# Recognition of coenzyme PQQ synthesis protein D by a minibinder

The target was coenzyme PQQ synthesis protein D from Aliiglaciecola.

Target sequence: MLDSNIKFKLSDNALFQKVVDETVILDSVTGQYYTLDPIGTEMVEALNAGKTVSQVVALIEQDYDANAENIQADLTELIDKMTGKGLLVEDV

Starting binder: MSKEEEIEEIKKTIRNMIDALEKSGKNKELIEFLKELLRMIEENEEELSAEEAKYYLLSKNSIRL

A model of the two together, with the target as the first chain:
Amino acid sequence: MLDSNIKFKLSDNALFQKVVDETVILDSVTGQYYTLDPIGTEMVEALNAGKTVSQVVALIEQDYDANAENIQADLTELIDKMTGKGLLVEDV
Amino acid sequence: MSKEEEIEEIKKTIRNMIDALEKSGKNKELIEFLKELLRMIEENEEELSAEEAKYYLLSKNSIRL
């Protein structure tokens, strides 16, 4: 269970690059590329700017007029994927 | 954005990736790959669509997060 007060930031190994119509994250250790859709991009940008998980959910809910429960589930899944790949780390 | 602008943006992104990796001192093989990819795109610029150029950047191992 993600604590709503935990903060995350991009790992030093993650090169975040906006490419015209997409966002790409390059893992500089493995050479693996990852892509983000527009909502995922906003989520990661907000996390890396220092927002807590709960603050990111509120931001996305406001920007997209979407269900907060679904946003929280999507954000949790994204964080789990990215931390598991070493792309996000906790910002203590 | 025009096709030429999209191809130029892709080339600029590849150059930015190379520059950042060289500054970090990490992953020489990845740097060499990106340099070869940039050369291939430049050599095929008149024949290559923006979608094809992006495909070559993201080929093999892109994963949707």

All structures and outcomes described here came from computation, not from experiment.

## The first two helices and their connecting loop

In trial 1, threonine in place of the binder's Lys26, with phenylalanine in place of Leu34, had a neutral influence on predicted binding. The lysine had grazed the target's Ser28, and threonine skimmed its loop from Ser28 to Gly31. Phe34 reached the target's Tyr33, where leucine had made no steady contact. The extra contact brought no net gain, and the starting binder remained the parent sequence.

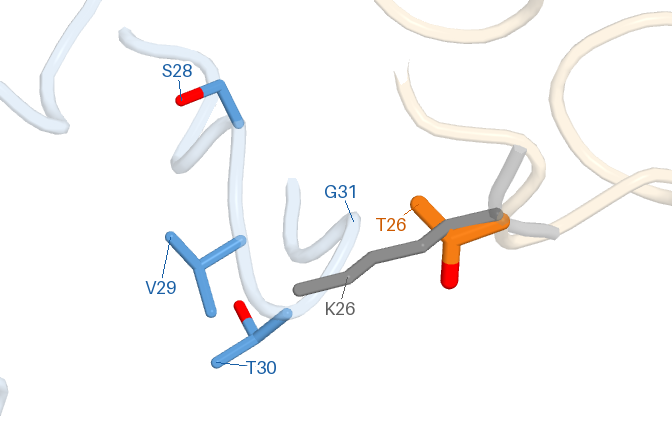
Threonine in place of Lys26 near target Ser28 to Gly31, with the old side chain gray, the new one orange and target residues blue. Here and below, any dashes link polar atoms that lie close in one sampled model; the description keeps to bonds found in a majority of the models.

In trial 2, leucine in place of Ile10 and alanine in place of Leu30 seemed to leave predicted affinity intact. The new residues only brushed the target's Val19 and Gly31, respectively, where their predecessors had rested closely. The binder's Asn27 moved against Gly31, perhaps compensating, while its Lys54 lost a salt bridge to target Glu22. Neither substitution was kept.

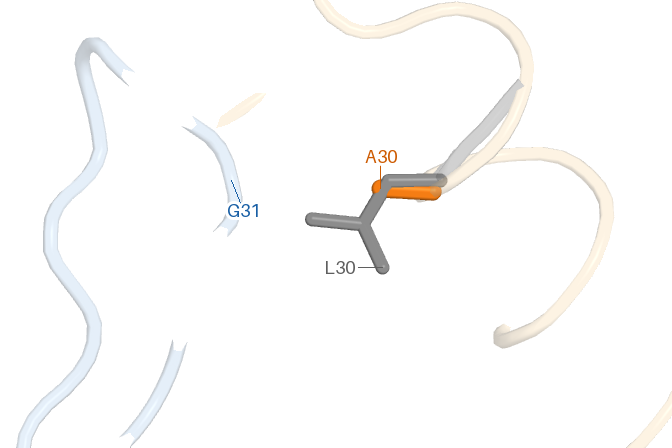
Alanine in place of Leu30 beside target Gly31.

In trial 3, valine in place of Thr13 yielded a binder predicted to grip the target more firmly. Valine preserved threonine's contacts with the target's Gln17 and Val19, and its backbone gained a hydrogen bond to Gln17. Exchanging a hydroxyl for a methyl group, with little change of shape, probably suited the nonpolar Val19. This became the parent sequence.

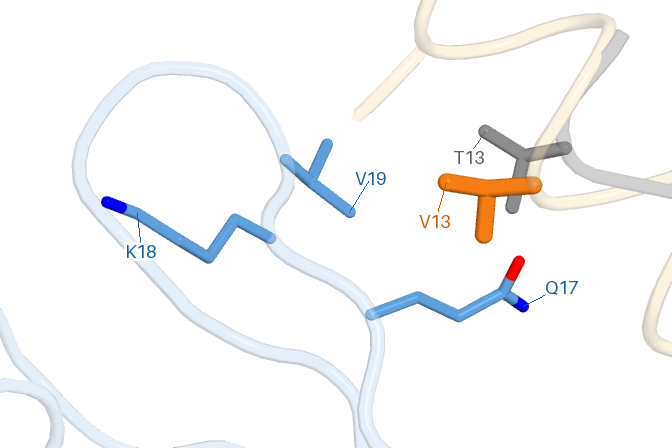
Valine in place of Thr13 beside target Gln17, Lys18 and Val19.

## The C-terminal tail and the flanking helices

In trial 4, modelling suggested that isoleucine in place of both Glu9 and Leu65 enhanced recognition. Glu9 had hydrogen-bonded to the backbone of target Val20, whereas Ile9 lay loosely along Lys18 to Val20. Ile65 retained the backbone pairing with target Thr35 and the contacts with Tyr34, Leu36 and Met82, but leaned on Lys81 instead of Lys85. The binder's Ser24 and Asn27 gained hydrogen bonds to the backbone of target Ser28 and Val29. Both substitutions were carried forward, their contributions unresolved.

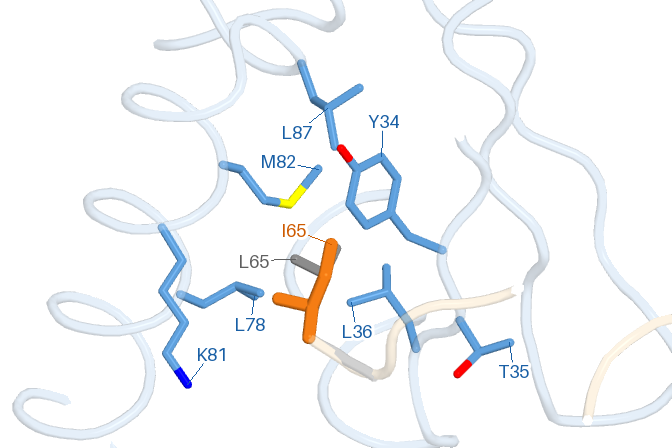
Isoleucine in place of Leu65 among target Tyr34, Leu36, Lys81 and Met82.

In trial 5, with histidine in place of Leu21 and serine in place of Ile65, the binder was predicted to fall far short of the parent sequence. Leu21 had covered the target's Leu26 and Ser28, and Ile65 had occupied the hydrophobic patch around Tyr34, Leu36 and Met82. The variant could not be placed reliably. Making both contacts polar was a plausible cause, though the blame could not be divided.

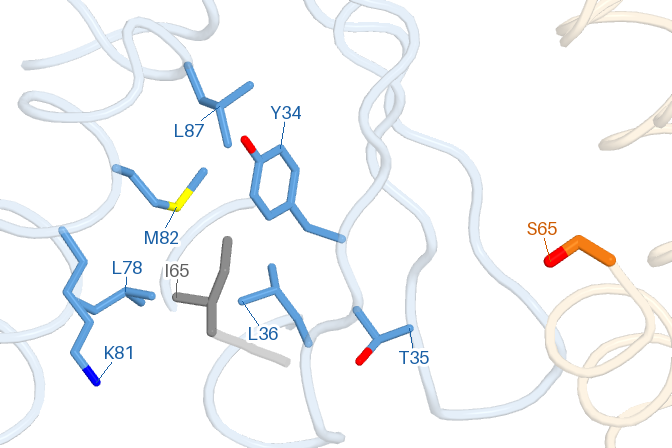
Serine in place of Ile65, overlaid on the parent pose, near target Tyr34, Leu36 and Met82.

In trial 6, the notable thing about tyrosine in place of Leu58 and tryptophan in place of Ser62 was that they greatly weakened the predicted interaction. Tyr58 left the target's Tyr33, stayed against Thr35, reached Val24 and hydrogen-bonded to Glu22. Trp62 spread from Tyr33 across Tyr34 and Thr35, hydrogen-bonding to the latter. These richer contacts did not explain the loss, although two large rings may have crowded the strand.

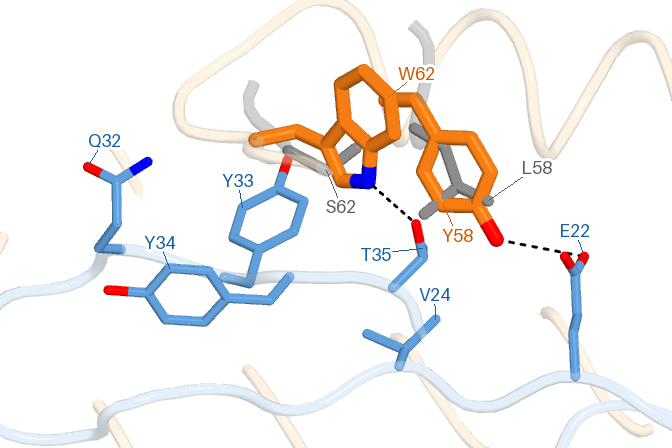
Tyrosine in place of Leu58 and tryptophan in place of Ser62 near target Glu22, Val24 and Tyr33 to Thr35.

In trial 7, threonine in place of Ile10 and leucine in place of Arg64 disfavored predicted binding. Position 10 stayed marginal to the target's Val19. Leu64 settled against target Thr35 and Leu36, where arginine had only skirted Thr35 and Asp37. However, the binder's Asn61 and Ile63 lost their hold on target Gln32, suggesting a shifted tail.

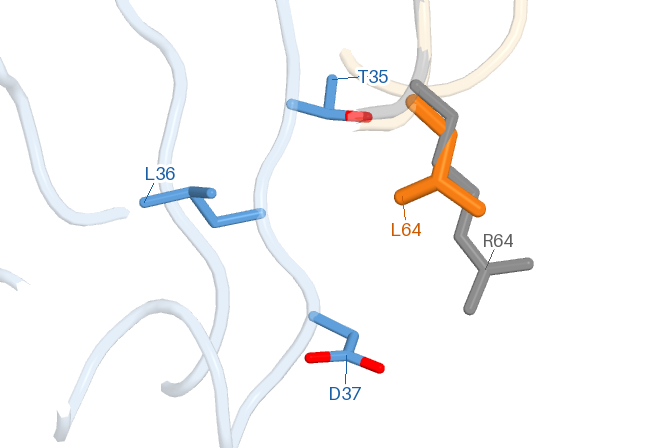
Leucine in place of Arg64 beside target Thr35, Leu36 and Asp37.

In trial 8, glycine in place of Asn61 seemed to diminish computed affinity. Asparagine had rested on the target's Tyr33 and hydrogen-bonded through its backbone to Gln32. Glycine lost that bond and scarcely reached the ring, and the binder's hydrogen bonds to target Ser28 and Val29 gave way to contacts with Gly31. Removing the side chain probably loosened the start of the tail.

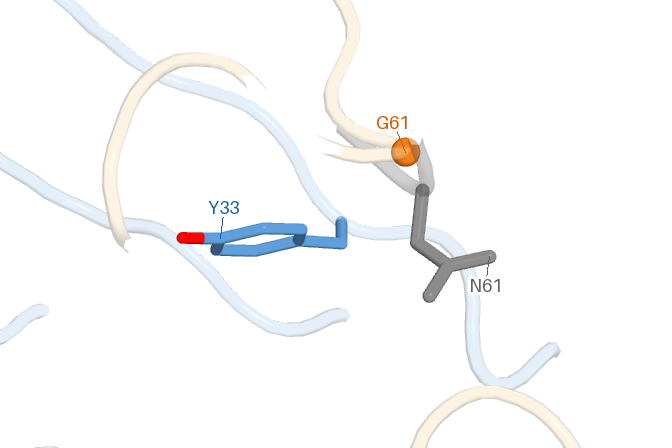
Glycine in place of Asn61 near target Tyr33.

In trial 9, phenylalanine in place of Arg64 yielded a binder predicted to grip less firmly than the parent sequence. The ring lay more closely against the target's Thr35 than arginine had, so contact alone did not account for the result. As with leucine, the loss of positive charge near the target's acidic Glu22 and Asp37 may have mattered.

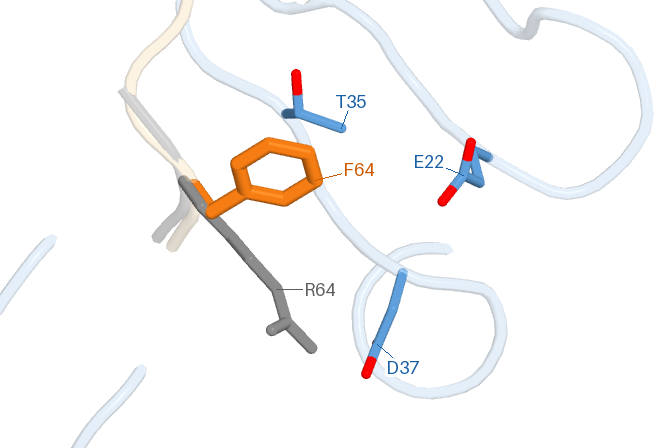
Phenylalanine in place of Arg64 near target Glu22, Thr35 and Asp37.

## The face of the target's hairpin

In trial 10, modelling suggested that tyrosine in place of Leu21 severely hindered recognition. Tyrosine kept contact with the target's Leu26 but exchanged Ser28 for Gly31, hydrogen-bonding to its backbone. Meanwhile the binder's Val13, Ser24 and Asn27 lost their hydrogen bonds to the target. The longer, polar-tipped ring apparently displaced the helix from a site suited to a compact aliphatic group.

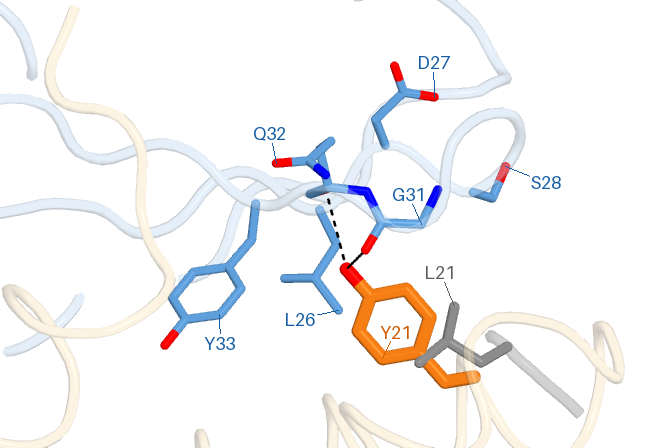
Tyrosine in place of Leu21 near target Leu26, Ser28 and Gly31.

In trial 11, with asparagine in place of Leu21 and leucine in place of Asn61, the binder was predicted to underperform the parent sequence badly. No dependable arrangement emerged to replace the old contacts with target Leu26, Ser28, Gln32 and Tyr33. An amide would be a poor partner for Leu26, consistent with the other polar replacements of Leu21, but the two substitutions were not separated.

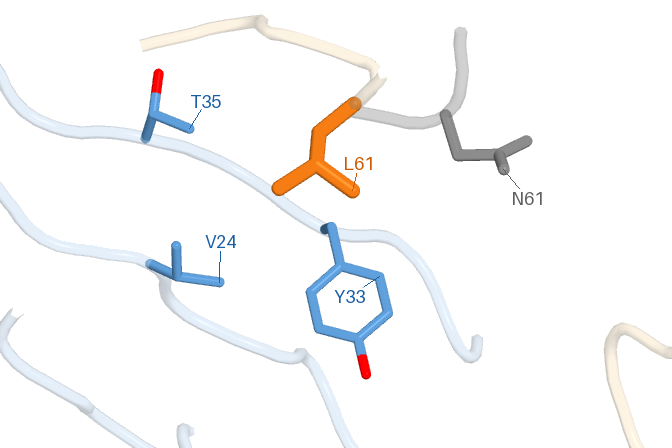
Leucine in place of Asn61 near target Val24, Tyr33 and Thr35.

In trial 12, the notable thing about glutamine in place of Lys54 and leucine in place of Ile65 was that they strengthened the predicted interaction. Glutamine stayed against the target's Val19 and traded lysine's salt bridge with Glu22 for a hydrogen bond to Asp21. The restored Leu65 again touched target Lys85 instead of Lys81, and the binder's Ile10 gained contact with target Val20. Neither substitution could be credited alone, and both entered the parent sequence.

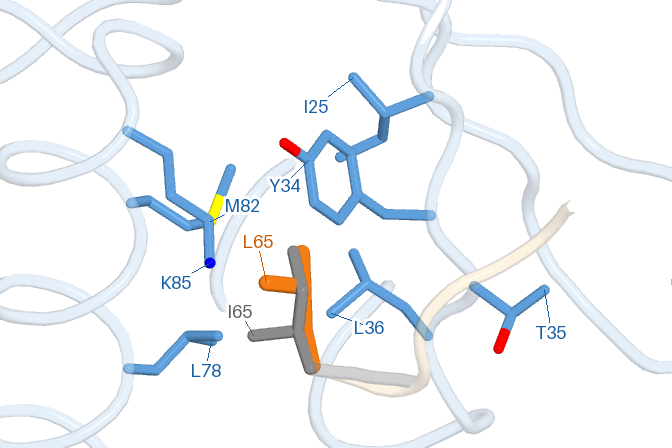
Leucine in place of Ile65 among target Tyr34, Leu36, Met82 and Lys85.

In trial 13, valine in place of the binder's Ala20 strongly disfavored predicted binding. Alanine had sat lightly over the target's Leu15, Leu26 and Ser28, whereas valine pressed on the last two. The binder's Leu21 and Ser24 both lost Ser28, suggesting that the added bulk wedged the helix away from it.

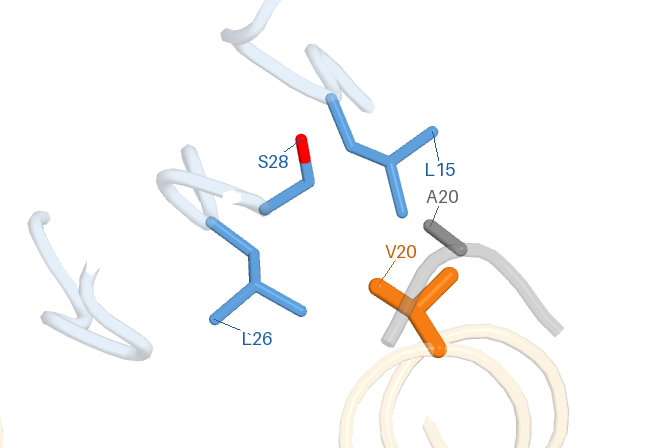
Valine in place of Ala20 near target Leu15, Leu26 and Ser28.

In trial 14, lysine in place of Glu6 seemed to reduce computed affinity. Both side chains lay against the target's Val20, so the local contact offered no explanation. The charge reversal may have shifted the first helix, since Ile10 lost target Val20, and Leu21 and Ser24 lost target Ser28.

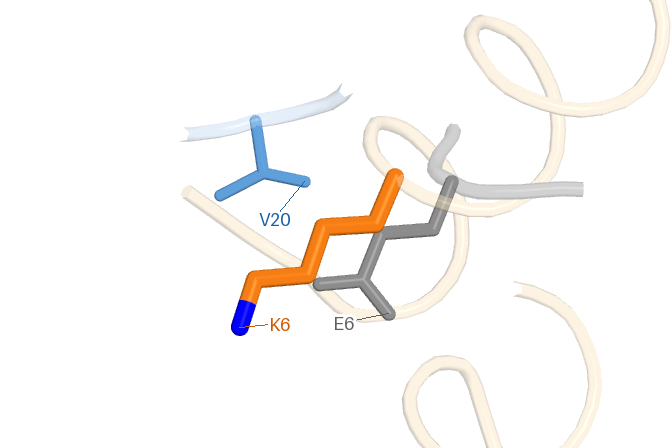
Lysine in place of Glu6 beside target Val20.

## The strand around Tyr33 and the adjoining loop

In trial 15, isoleucine in place of Ser62 yielded a binder predicted to grip far less firmly. Serine had nestled against the target's Tyr33, but the variant had no trustworthy docked position. A bulky, branched residue may not have fitted where the tail approached the strand.

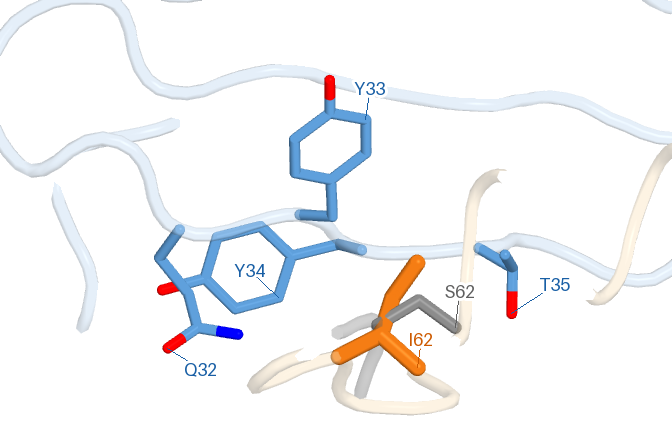
Isoleucine in place of Ser62 near target Gln32 to Thr35.

In trial 16, modelling suggested that phenylalanine in place of Asn27 and glycine in place of Ser62 greatly hindered recognition. Phe27 lay over the target's Thr30 and Gly31 but could not reproduce asparagine's hydrogen bond to the Val29 backbone. Gly62 only grazed target Tyr33 and Thr35. Either loss could have contributed.

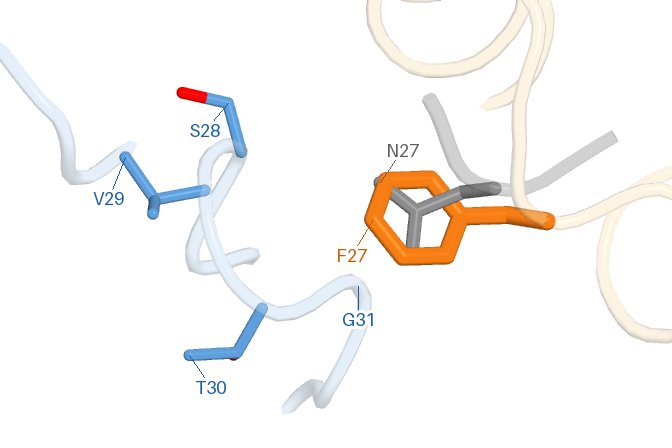
Phenylalanine in place of Asn27 beside target Ser28 to Gly31.

In trial 17, with isoleucine in place of Val13 and methionine in place of Leu65, the binder was predicted to trail the parent sequence widely. Ile13 still touched the target's Gln17 but lost the hydrogen bond and the Val19 contact. Met65 kept its backbone pairing and reached target Lys81 and Leu87, but left Leu36. One or both longer side chains may have overshot their sites.

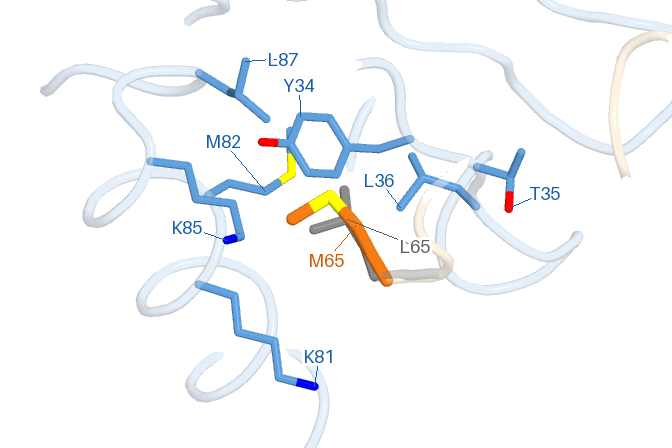
Methionine in place of Leu65 among target Tyr34, Leu36, Met82 and Leu87.

In trial 18, the notable thing about glycine in place of Ser62, now alone, was that it greatly weakened the predicted interaction. A backbone hydrogen bond to the target's Tyr33 replaced serine's snug contact, and the binder's Ile10, Leu21 and Asn27 lost their usual partners. Glycine thus sufficed for a loss as large as in trial 16. The position apparently needed a small side chain, with neither bulk nor extra flexibility.

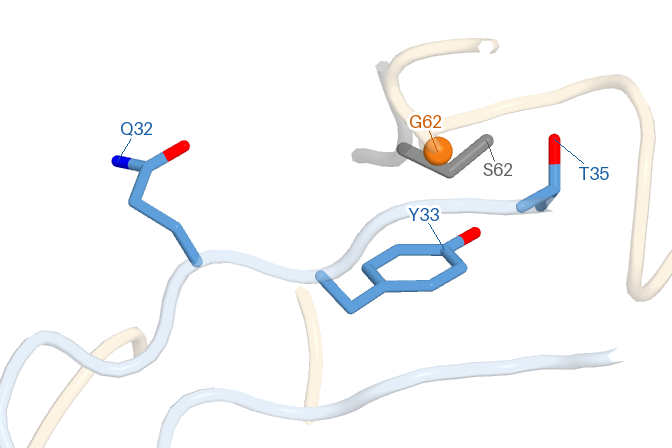
Glycine in place of Ser62 near target Gln32, Tyr33 and Thr35.

In trial 19, phenylalanine in place of Asn27 and proline in place of Arg64 disfavored predicted binding. Phe27 again traded the hydrogen bond to target Val29 for contact with Thr30 and Gly31. In this parent sequence Arg64 formed a salt bridge with target Glu22, whereas proline merely brushed Thr35. The result fitted a preference for charge at position 64, without isolating it.

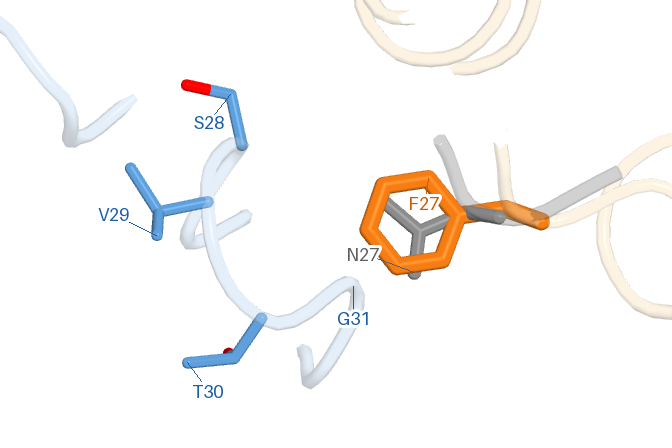
Phenylalanine in place of Asn27, from the Pro64 variant, beside target Ser28 to Gly31.

## What the target favored

The best design came from trial 12. It differed from the start by Ile9, Val13 and Gln54, had a confidently modelled interface, and was predicted to bind far better.

Final binder: MSKEEEIEIIKKVIRNMIDALEKSGKNKELIEFLKELLRMIEENEEELSAEEAQYYLLSKNSIRL

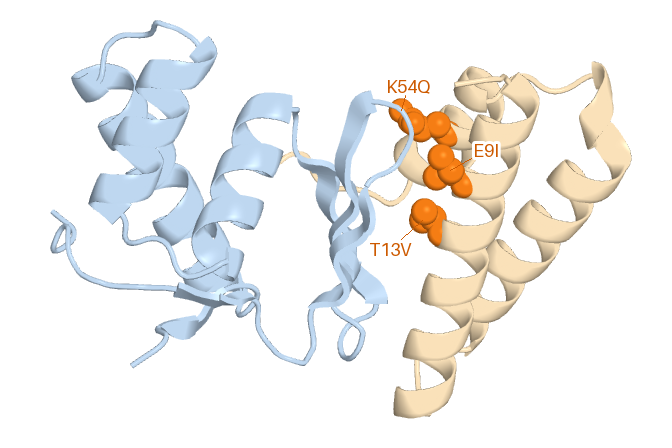
The final complex, with the target pale blue, the binder pale orange and the side chains that differ from the start as orange spheres.

The predictions favored a binder tail that paired its backbone, through Ile63 and Leu65, with the target's Tyr33 and Thr35. Leucine or isoleucine at position 65 suited the patch formed by target Tyr34, Leu36 and Met82. The tail also did best with asparagine at 61, a small serine at 62 and a positively charged arginine at 64.

Along the binder's first helix, the predictions favored valine at 13 against target Gln17 and Val19, glutamate at 6, and a small alanine at 20 with an aliphatic leucine at 21 over target Leu26 and Ser28. Ser24 and Asn27 supplied hydrogen bonds to the target's loop backbone. Ile9 and Gln54 were favored only as members of pairs.

The changes to avoid were added bulk at binder positions 20 and 62, polar or aromatic residues at 21, glycine at 61 or 62, and nonpolar residues at 64. New local contacts often failed to pay when established ones elsewhere were lost.